# Side-chain and backbone recognition of Gar1 by a designed nanobody

A site built from strands and short loops poses a mixed chemical problem: a binder must satisfy exposed backbone groups, cover nonpolar side chains and accommodate charges within one small area. The site studied here, on the H/ACA RNA-protein complex protein Gar1, presented all of these features. The structures and binding effects described below were predicted by computation, and none was measured in an experiment.

Target sequence: MEETCKVIGGKGRELVIKPQKCLRMNIGVFNRNNSNIGKITKIFGPVKDPYALVTIKENVSGVEEVILRC

Starting nanobody sequence: QVQLQESGGGLVQAGGSLRLSCAASERLSSIEAIGWFRQGPGKEREFAAAIDFKVSIIYYADSVKGRFTISRDNDKNTVYLQMNSLKPDDTAVYYCAATKNAEVVLPDDESTYDYWGQGTQVTVSS

In silico complex, binder last:
Amino acid sequence: MEETCKVIGGKGRELVIKPQKCLRMNIGVFNRNNSNIGKITKIFGPVKDPYALVTIKENVSGVEEVILRC
Amino acid sequence: QVQLQESGGGLVQAGGSLRLSCAASERLSSIEAIGWFRQGPGKEREFAAAIDFKVSIIYYADSVKGRFTISRDNDKNTVYLQMNSLKPDDTAVYYCAATKNAEVVLPDDESTYDYWGQGTQVTVSS
Repeated sequence: MEETCKVIGGKGRELVIKPQKCLRMNIGVFNRNNSNIGKITKIFGPVKDPYALVTIKENVSGVEEVILRC
Repeated sequence: QVQLQESGGGLVQAGGSLRLSCAASERLSSIEAIGWFRQGPGKEREFAAAIDFKVSIIYYADSVKGRFTISRDNDKNTVYLQMNSLKPDDTAVYYCAATKNAEVVLPDDESTYDYWGQGTQVTVSS
């Protein structure tokens, strides 16, 4: 299963996304070139509307979307 | 072990204000989130407000949004809950709670928090 998420925010090697389907710890995160760039390392926010934090392997600028594979 | 101590509770008339303090036994930089919960007479304990320091987000329950404000003083290892426009329904024991370095932090869920204070009574008279 693939899910595309917009990057809502971030700093350093951490991006904030809001998955609807692949909201689980350690889900692999990919760029549009099908390269693994990191994984979900935290789930946070309100119980009914949570977000995920992605830790990326390298500090890259301009990441606007990511692909989750769960 | 994080120890938490609430203070600042008391009796206030409706429309008044109080500021609660939650003093932590260690630096706030070592704490991921601090939340405020309250339990009114004959009611279940409910979420009021929380701050997640890791993501720099403050959360408020709908019933207090616009009236309650979280702030902090890092030098005193203390989080504050400023409560304005108080109503009789705000009468409760207020607890602060904390969690450290968790992978799942849902600030409005009591199960998020590992450390709890003893509570401070707030009574709002009509």

Residues were numbered sequentially along each chain, without an antibody numbering scheme. In the starting model, the binder's CDR3 loop ran along target Lys42 to Val47, making backbone hydrogen bonds. CDR2 lay against target Phe44, Gly45 and Pro46, while Glu32 of CDR1 formed a salt bridge with target Lys42. A script chose the edits, and each candidate was built from and compared with the working design, the best obtained up to that point.

## The binder loops around target Phe44 to Val47

The first candidate carried phenylalanine in place of Ile57 and tyrosine in place of Asp108, and predicted binding was greatly reduced. Binder Ile57 had only grazed target Phe44, whereas Asp108 had rested against target Pro46 and Val47 and hydrogen-bonded to the latter's backbone. The candidate could not be placed reliably on Gar1. Exchanging a compact hydrogen-bond acceptor for a bulky ring was a plausible cause, although the edits were not separated.

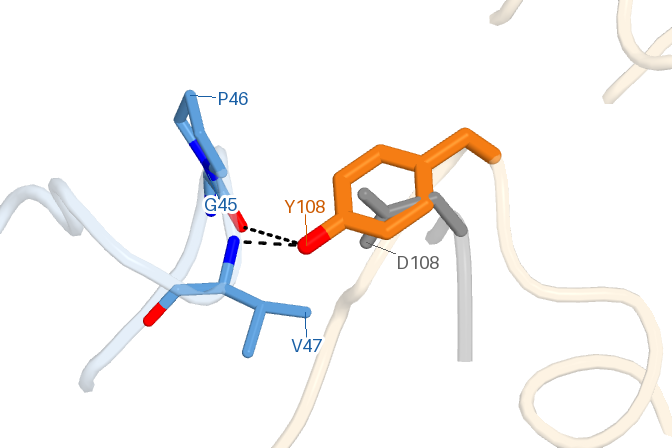
Tyrosine (orange) in place of binder Asp108 (gray), with target Gly45, Pro46 and Val47 in blue. Dashes in these pictures mark polar contacts in a single prediction; the discussion ignores those that don't recur across predictions.

Lysine in place of Tyr59, together with isoleucine in place of Val105, was predicted to be severely damaging. Binder Tyr59 had covered target Gly45 and Pro46, and Val105 had paired its backbone with target Ile43 and Gly45. No dependable binding geometry emerged. Either the new charge or extra bulk beside the paired backbones might have been responsible.

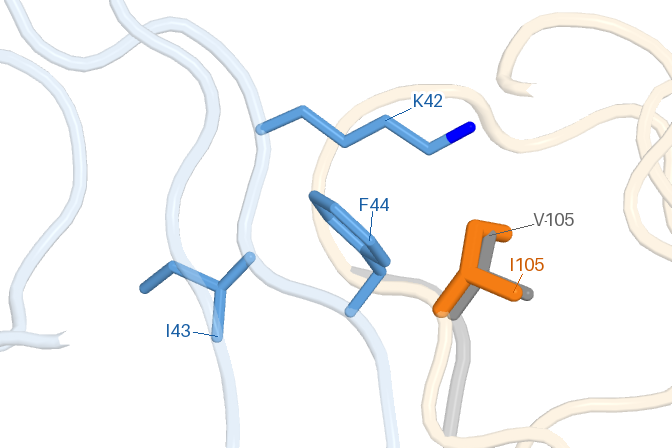
Isoleucine in place of binder Val105, beside target Lys42, Ile43 and Phe44.

With phenylalanine in place of Ile57 and tyrosine in place of Leu106, predicted binding was improved. Binder Phe57 lay against target Phe44, which isoleucine had scarcely reached, while residue 106 kept target Val47 and exchanged Phe44 for Ile43. Elsewhere, binder Asp52 gained a salt bridge to target Lys42, and Val55 reached target Lys42 and Leu53, although binder Ala102 and Asp109 lost contacts. The rings may have fitted this nonpolar surface better, but neither could be credited alone. Both edits were carried forward.

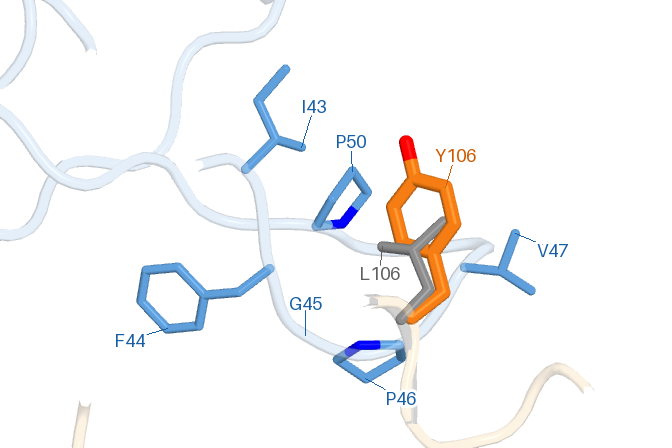
Tyrosine in place of binder Leu106, with target Ile43 to Val47 and Pro50.

## The surroundings of target Lys42 and Ile43

Glutamine in place of Asp52 was predicted to be strongly deleterious. The salt bridge to target Lys42 gave way to glancing contact with Lys42, Phe44 and Gly45, and binder Val55 and Val105 each lost some packing. A recovered hydrogen bond from binder Ala102 did not compensate. Since glutamine is longer and uncharged, the result suggested that a short carboxylate suited the lysine better.

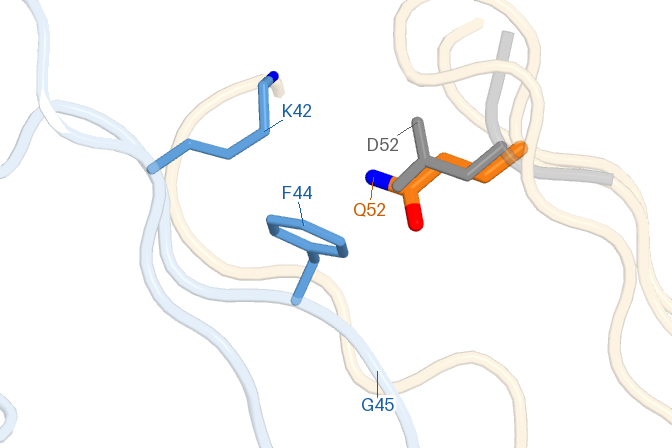
Glutamine in place of binder Asp52, near target Lys42, Phe44 and Gly45.

Glycine in place of Glu103 was predicted to be advantageous and entered the working design. Side-chain contact with target Met25 disappeared, while the backbone hydrogen bond to target Ile43 remained. The contacts did not explain the gain; one possibility was that holding a carboxylate against methionine had carried a desolvation cost.

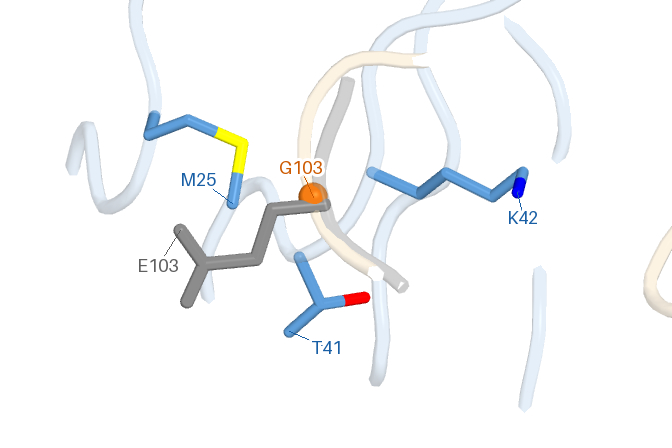
Glycine in place of binder Glu103, with target Met25, Thr41 and Lys42.

Predicted binding was sharply reduced by isoleucine in place of Glu32 combined with threonine in place of Tyr106. In the working design, Glu32 had paired with target Lys42, and Tyr106 had spanned target Ile43, Val47 and Pro50. The candidate yielded no trustworthy complex. A charge partner and a broad nonpolar contact had been removed together, so their costs could not be apportioned.

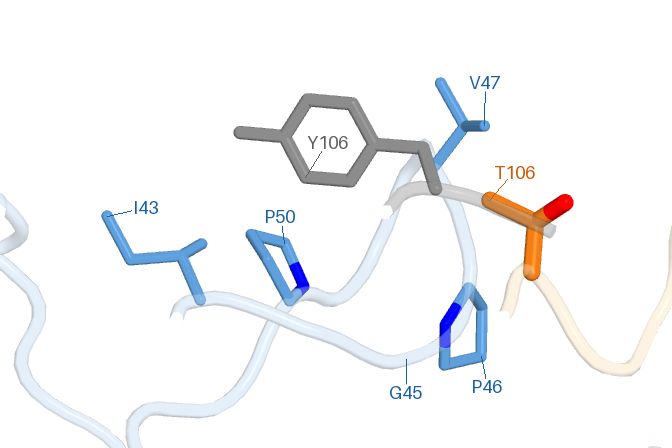
Threonine in place of binder Tyr106, shown with target Ile43, Val47 and Pro50.

## The strand edge and the loop around target Pro46

Arginine in place of Phe57 and histidine in place of Tyr106 were together predicted to be highly damaging. Binder Phe57 had made no persistent contact in this working design, whereas Tyr106 had lain across target Ile43, Val47 and Pro50. The candidate's position on Gar1 was uncertain. A positive charge near the nonpolar surface, a smaller ring at position 106, or both could have been at fault.

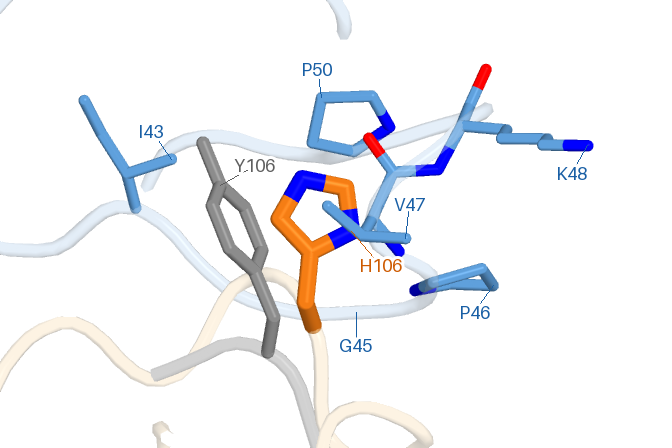
Histidine in place of binder Tyr106, overlaid on the earlier design's pose, with target Ile43, Gly45 to Lys48 and Pro50.

Tryptophan in place of Val105 greatly reduced predicted binding. The valine had touched target Lys42 while its backbone bonded to target Ile43 and Gly45, and with tryptophan no credible bound arrangement was found. Backbone pairing requires close approach, which the large indole probably obstructed.

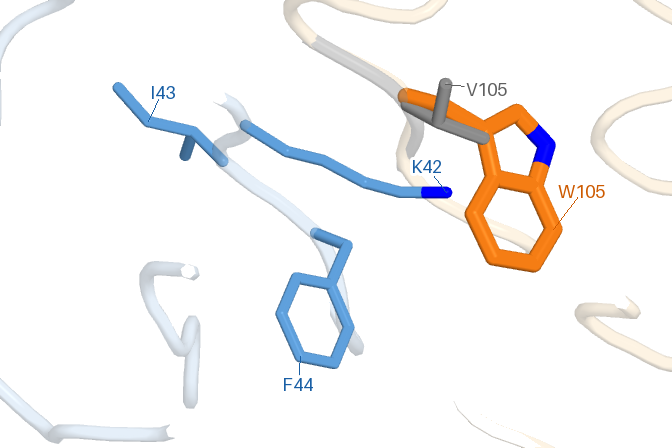
Tryptophan in place of binder Val105, beside target Lys42, Ile43 and Phe44.

Threonine in place of Tyr59, accompanied by histidine in place of Tyr106, was predicted to be roughly neutral, and neither was retained. Binder Thr59 only brushed target Pro46, against which the tyrosine had rested. Binder His106 gave up target Ile43 and Pro50 but kept Val47 and hydrogen-bonded to the Gly45 backbone, while binder Phe57 reached target Tyr51. These gains may have offset the losses. The tolerance of histidine here also cast suspicion on Arg57 in the earlier pairing.

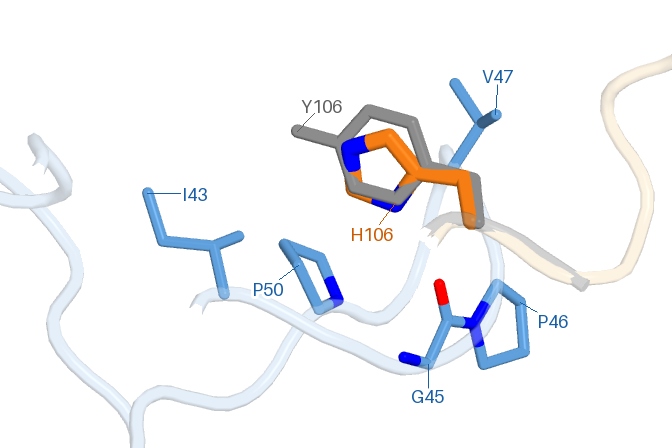
Histidine in place of binder Tyr106, with target Ile43, Gly45 to Val47 and Pro50.

Histidine in place of Asp108 was predicted to be severely deleterious. Aspartate had contacted target Pro46 and the Val47 backbone, but histidine held no lasting contact, and binder Tyr59 also left Pro46. New contacts from binder Lys54 to target Glu14 and Leu53 did not make up the deficit. A small carboxylate, well suited to accepting a backbone NH hydrogen bond, appeared to secure this end of the interface.

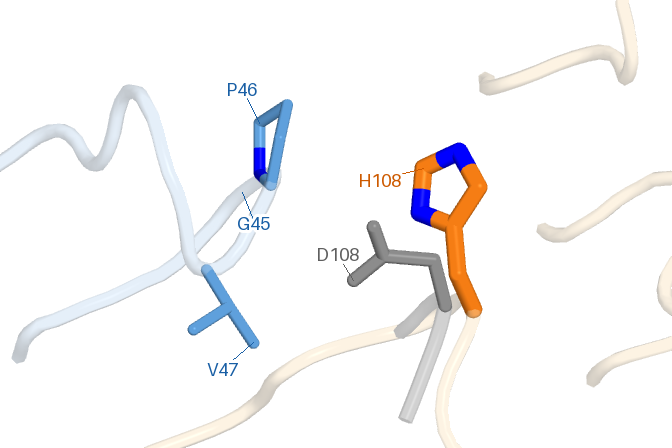
Histidine in place of binder Asp108, next to target Gly45, Pro46 and Val47.

Predicted binding was essentially unchanged with phenylalanine in place of Tyr106, so tyrosine stayed. The ring still met target Ile43 and Val47, though no longer Pro50, and binder Lys54 gained contacts with target Glu14 and Lys42. The tyrosine hydroxyl therefore seemed dispensable.

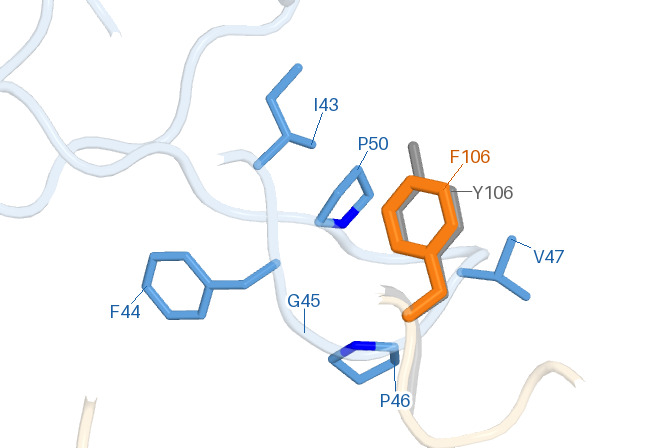
Phenylalanine in place of binder Tyr106, with target Ile43 to Val47 and Pro50.

Isoleucine in place of Pro107 was predicted to be beneficial. It preserved the contact with target Gly45 and added a backbone hydrogen bond to that residue, while binder Phe57 gained contact with target Tyr51. Proline has no amide hydrogen, so its replacement probably helped by supplying a donor that extended the backbone pairing. The edit joined the working design.

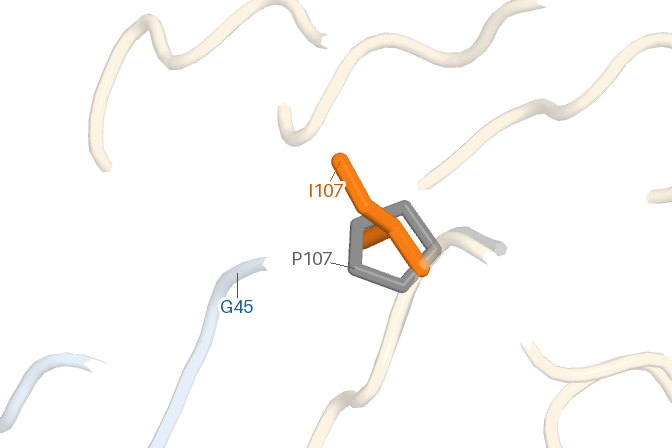
Isoleucine in place of binder Pro107, beside target Gly45.

## The binder residues facing target Lys42

With glutamate in place of Val105, predicted binding was drastically reduced. Valine had sat against target Lys42 amid the backbone bonds to Ile43 and Gly45; the glutamate candidate had no well-defined placement. Despite the nearby lysine, a longer, charged side chain was apparently hard to accommodate where the chains met so closely.

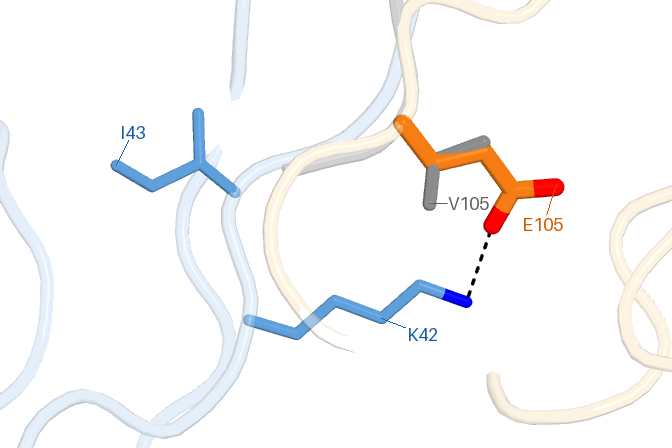
Glutamate in place of binder Val105, with target Lys42 and Ile43.

Asparagine in place of Glu32 and leucine in place of Gly103 were jointly predicted to be damaging. Binder Asn32 lost the salt bridge to target Lys42, and Val105 also parted from that lysine, although Ala102 gained a backbone hydrogen bond to it. Binder Leu103 kept the bond to target Ile43 and added contact with Met25. The missing charge was the likelier cause, though this pair did not isolate it.

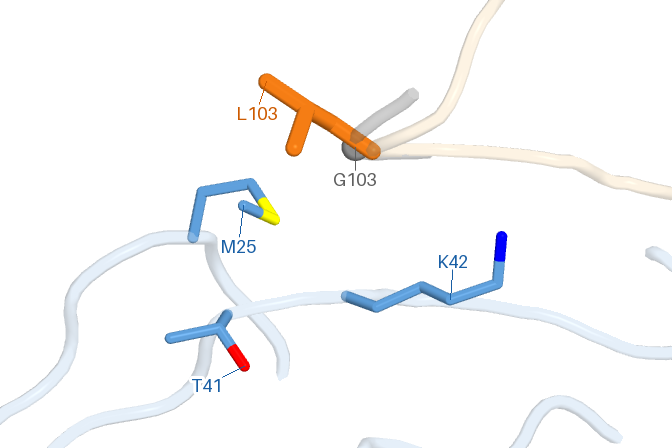
Leucine in place of binder Gly103, near target Met25, Thr41 and Lys42.

Tyrosine in place of Glu32 reduced predicted binding. The ring merely skimmed target Lys42 where glutamate had formed a salt bridge, and binder Val105 again lost its contact with the lysine. This single edit supported the inference that an acid was preferred at position 32.

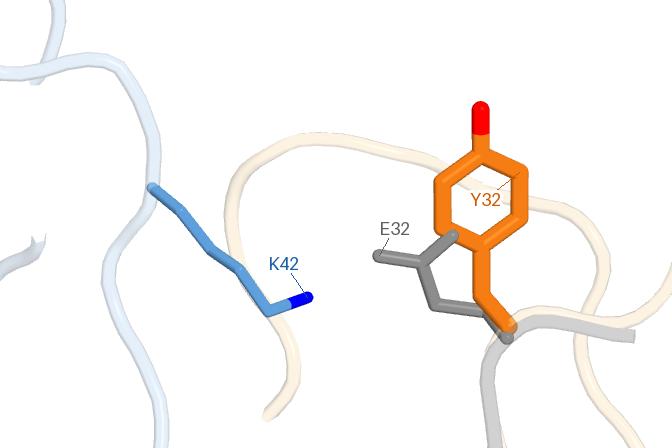
Tyrosine in place of binder Glu32, beside target Lys42.

## The flanking surfaces at target Tyr51, Met25 and Val47

Methionine in place of Phe57, with glutamine in place of Asp108, was predicted to be strongly deleterious. Binder Phe57 had by now covered target Phe44, Gly45, Pro46 and Tyr51, of which methionine retained only Phe44. Binder Gln108 hardly reached target Pro46 and lacked the hydrogen bond to Val47, while binder Tyr106 slipped from target Pro50. Both edits plausibly loosened the hold on this loop, despite contacts gained by binder Lys54 and Tyr59.

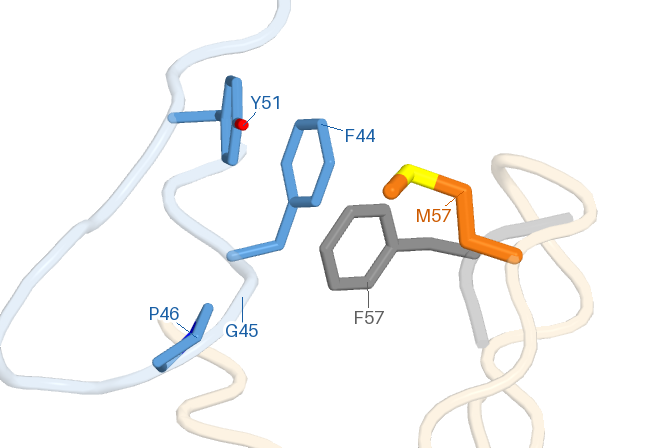
Methionine in place of binder Phe57, with target Phe44, Gly45, Pro46 and Tyr51.

Glutamine in place of Gly103 was predicted to be tolerated, with no clear gain, and glycine was kept. The backbone bond to target Ile43 persisted, and the side chain touched target Met25 as the original glutamate had. Glycine's earlier advantage thus seemed to owe more to removing a charge than to small size or flexibility.

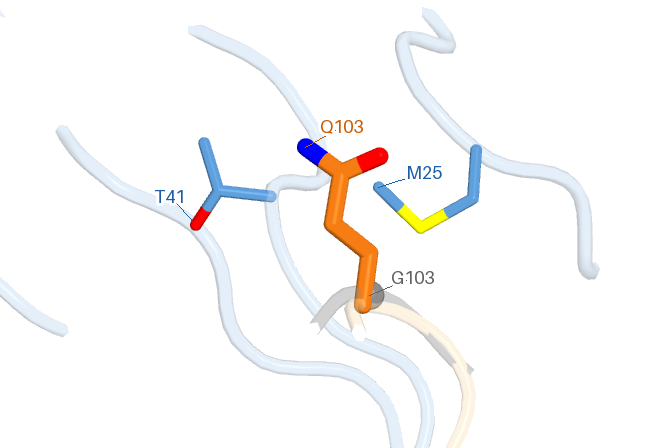
Glutamine in place of binder Gly103, near target Met25 and Thr41.

Predicted binding was reduced by arginine in place of Val104 together with alanine in place of Tyr106. Binder Arg104 kept target Ile43 but lost Met25. Binder Ala106 made only faint contact with target Gly45 and Val47, where the ring had covered Ile43, Val47 and Pro50, and binder Asp109 came against Val47. Diminished nonpolar coverage was a reasonable explanation, to which either edit could have contributed.

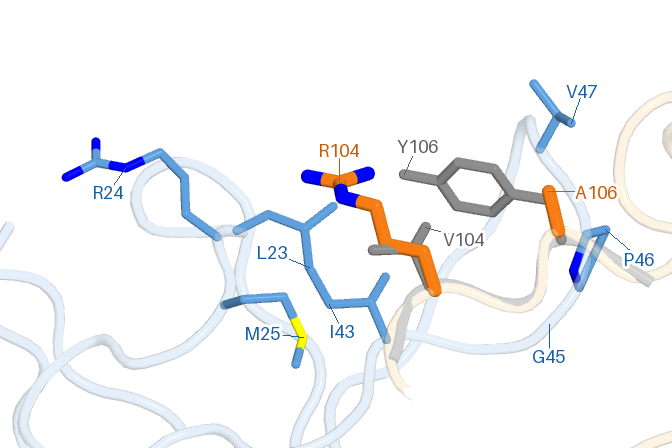
Alanine in place of binder Tyr106 and arginine in place of Val104, with target residues including Met25, Ile43, Gly45 and Val47.

## The interface as a whole

The best design overall carried phenylalanine in place of Ile57, glycine in place of Glu103, tyrosine in place of Leu106 and isoleucine in place of Pro107. Its predicted binding was greatly improved over the starting nanobody, and its interface was modelled with confidence.

Final nanobody sequence: QVQLQESGGGLVQAGGSLRLSCAASERLSSIEAIGWFRQGPGKEREFAAAIDFKVSFIYYADSVKGRFTISRDNDKNTVYLQMNSLKPDDTAVYYCAATKNAGVVYIDDESTYDYWGQGTQVTVSS

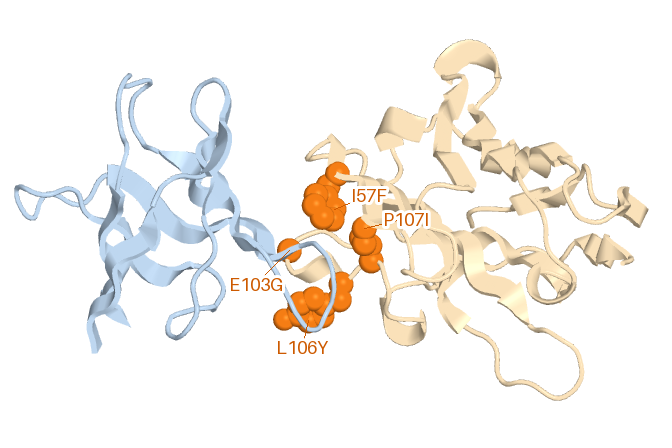
The final complex, with Gar1 in pale blue, the nanobody in pale orange and the side chains that differ from the start as orange spheres.

The predictions favored a binder that paired its backbone with target Ile43 and Gly45 through positions 103, 105 and 107. This register was best served by an uncharged glycine or glutamine at 103, a compact valine at 105, and a residue with a backbone NH, here isoleucine, at 107. Acids were preferred on either side, with binder Glu32 and Asp52 meeting target Lys42, and binder Asp108 meeting the backbone of target Val47.

Around this core, the predictions favored nonpolar cover: binder Val55 and Phe57 over target Phe44 and its neighbours, binder Val104 against target Met25 and Ile43, and a ring at binder position 106 against target Val47. Tyrosine and phenylalanine served comparably there, as did histidine in one combination. The changes to avoid were bulk or charge at position 105, glutamate at 103, proline at 107, and replacement of the acids at 32, 52 and 108.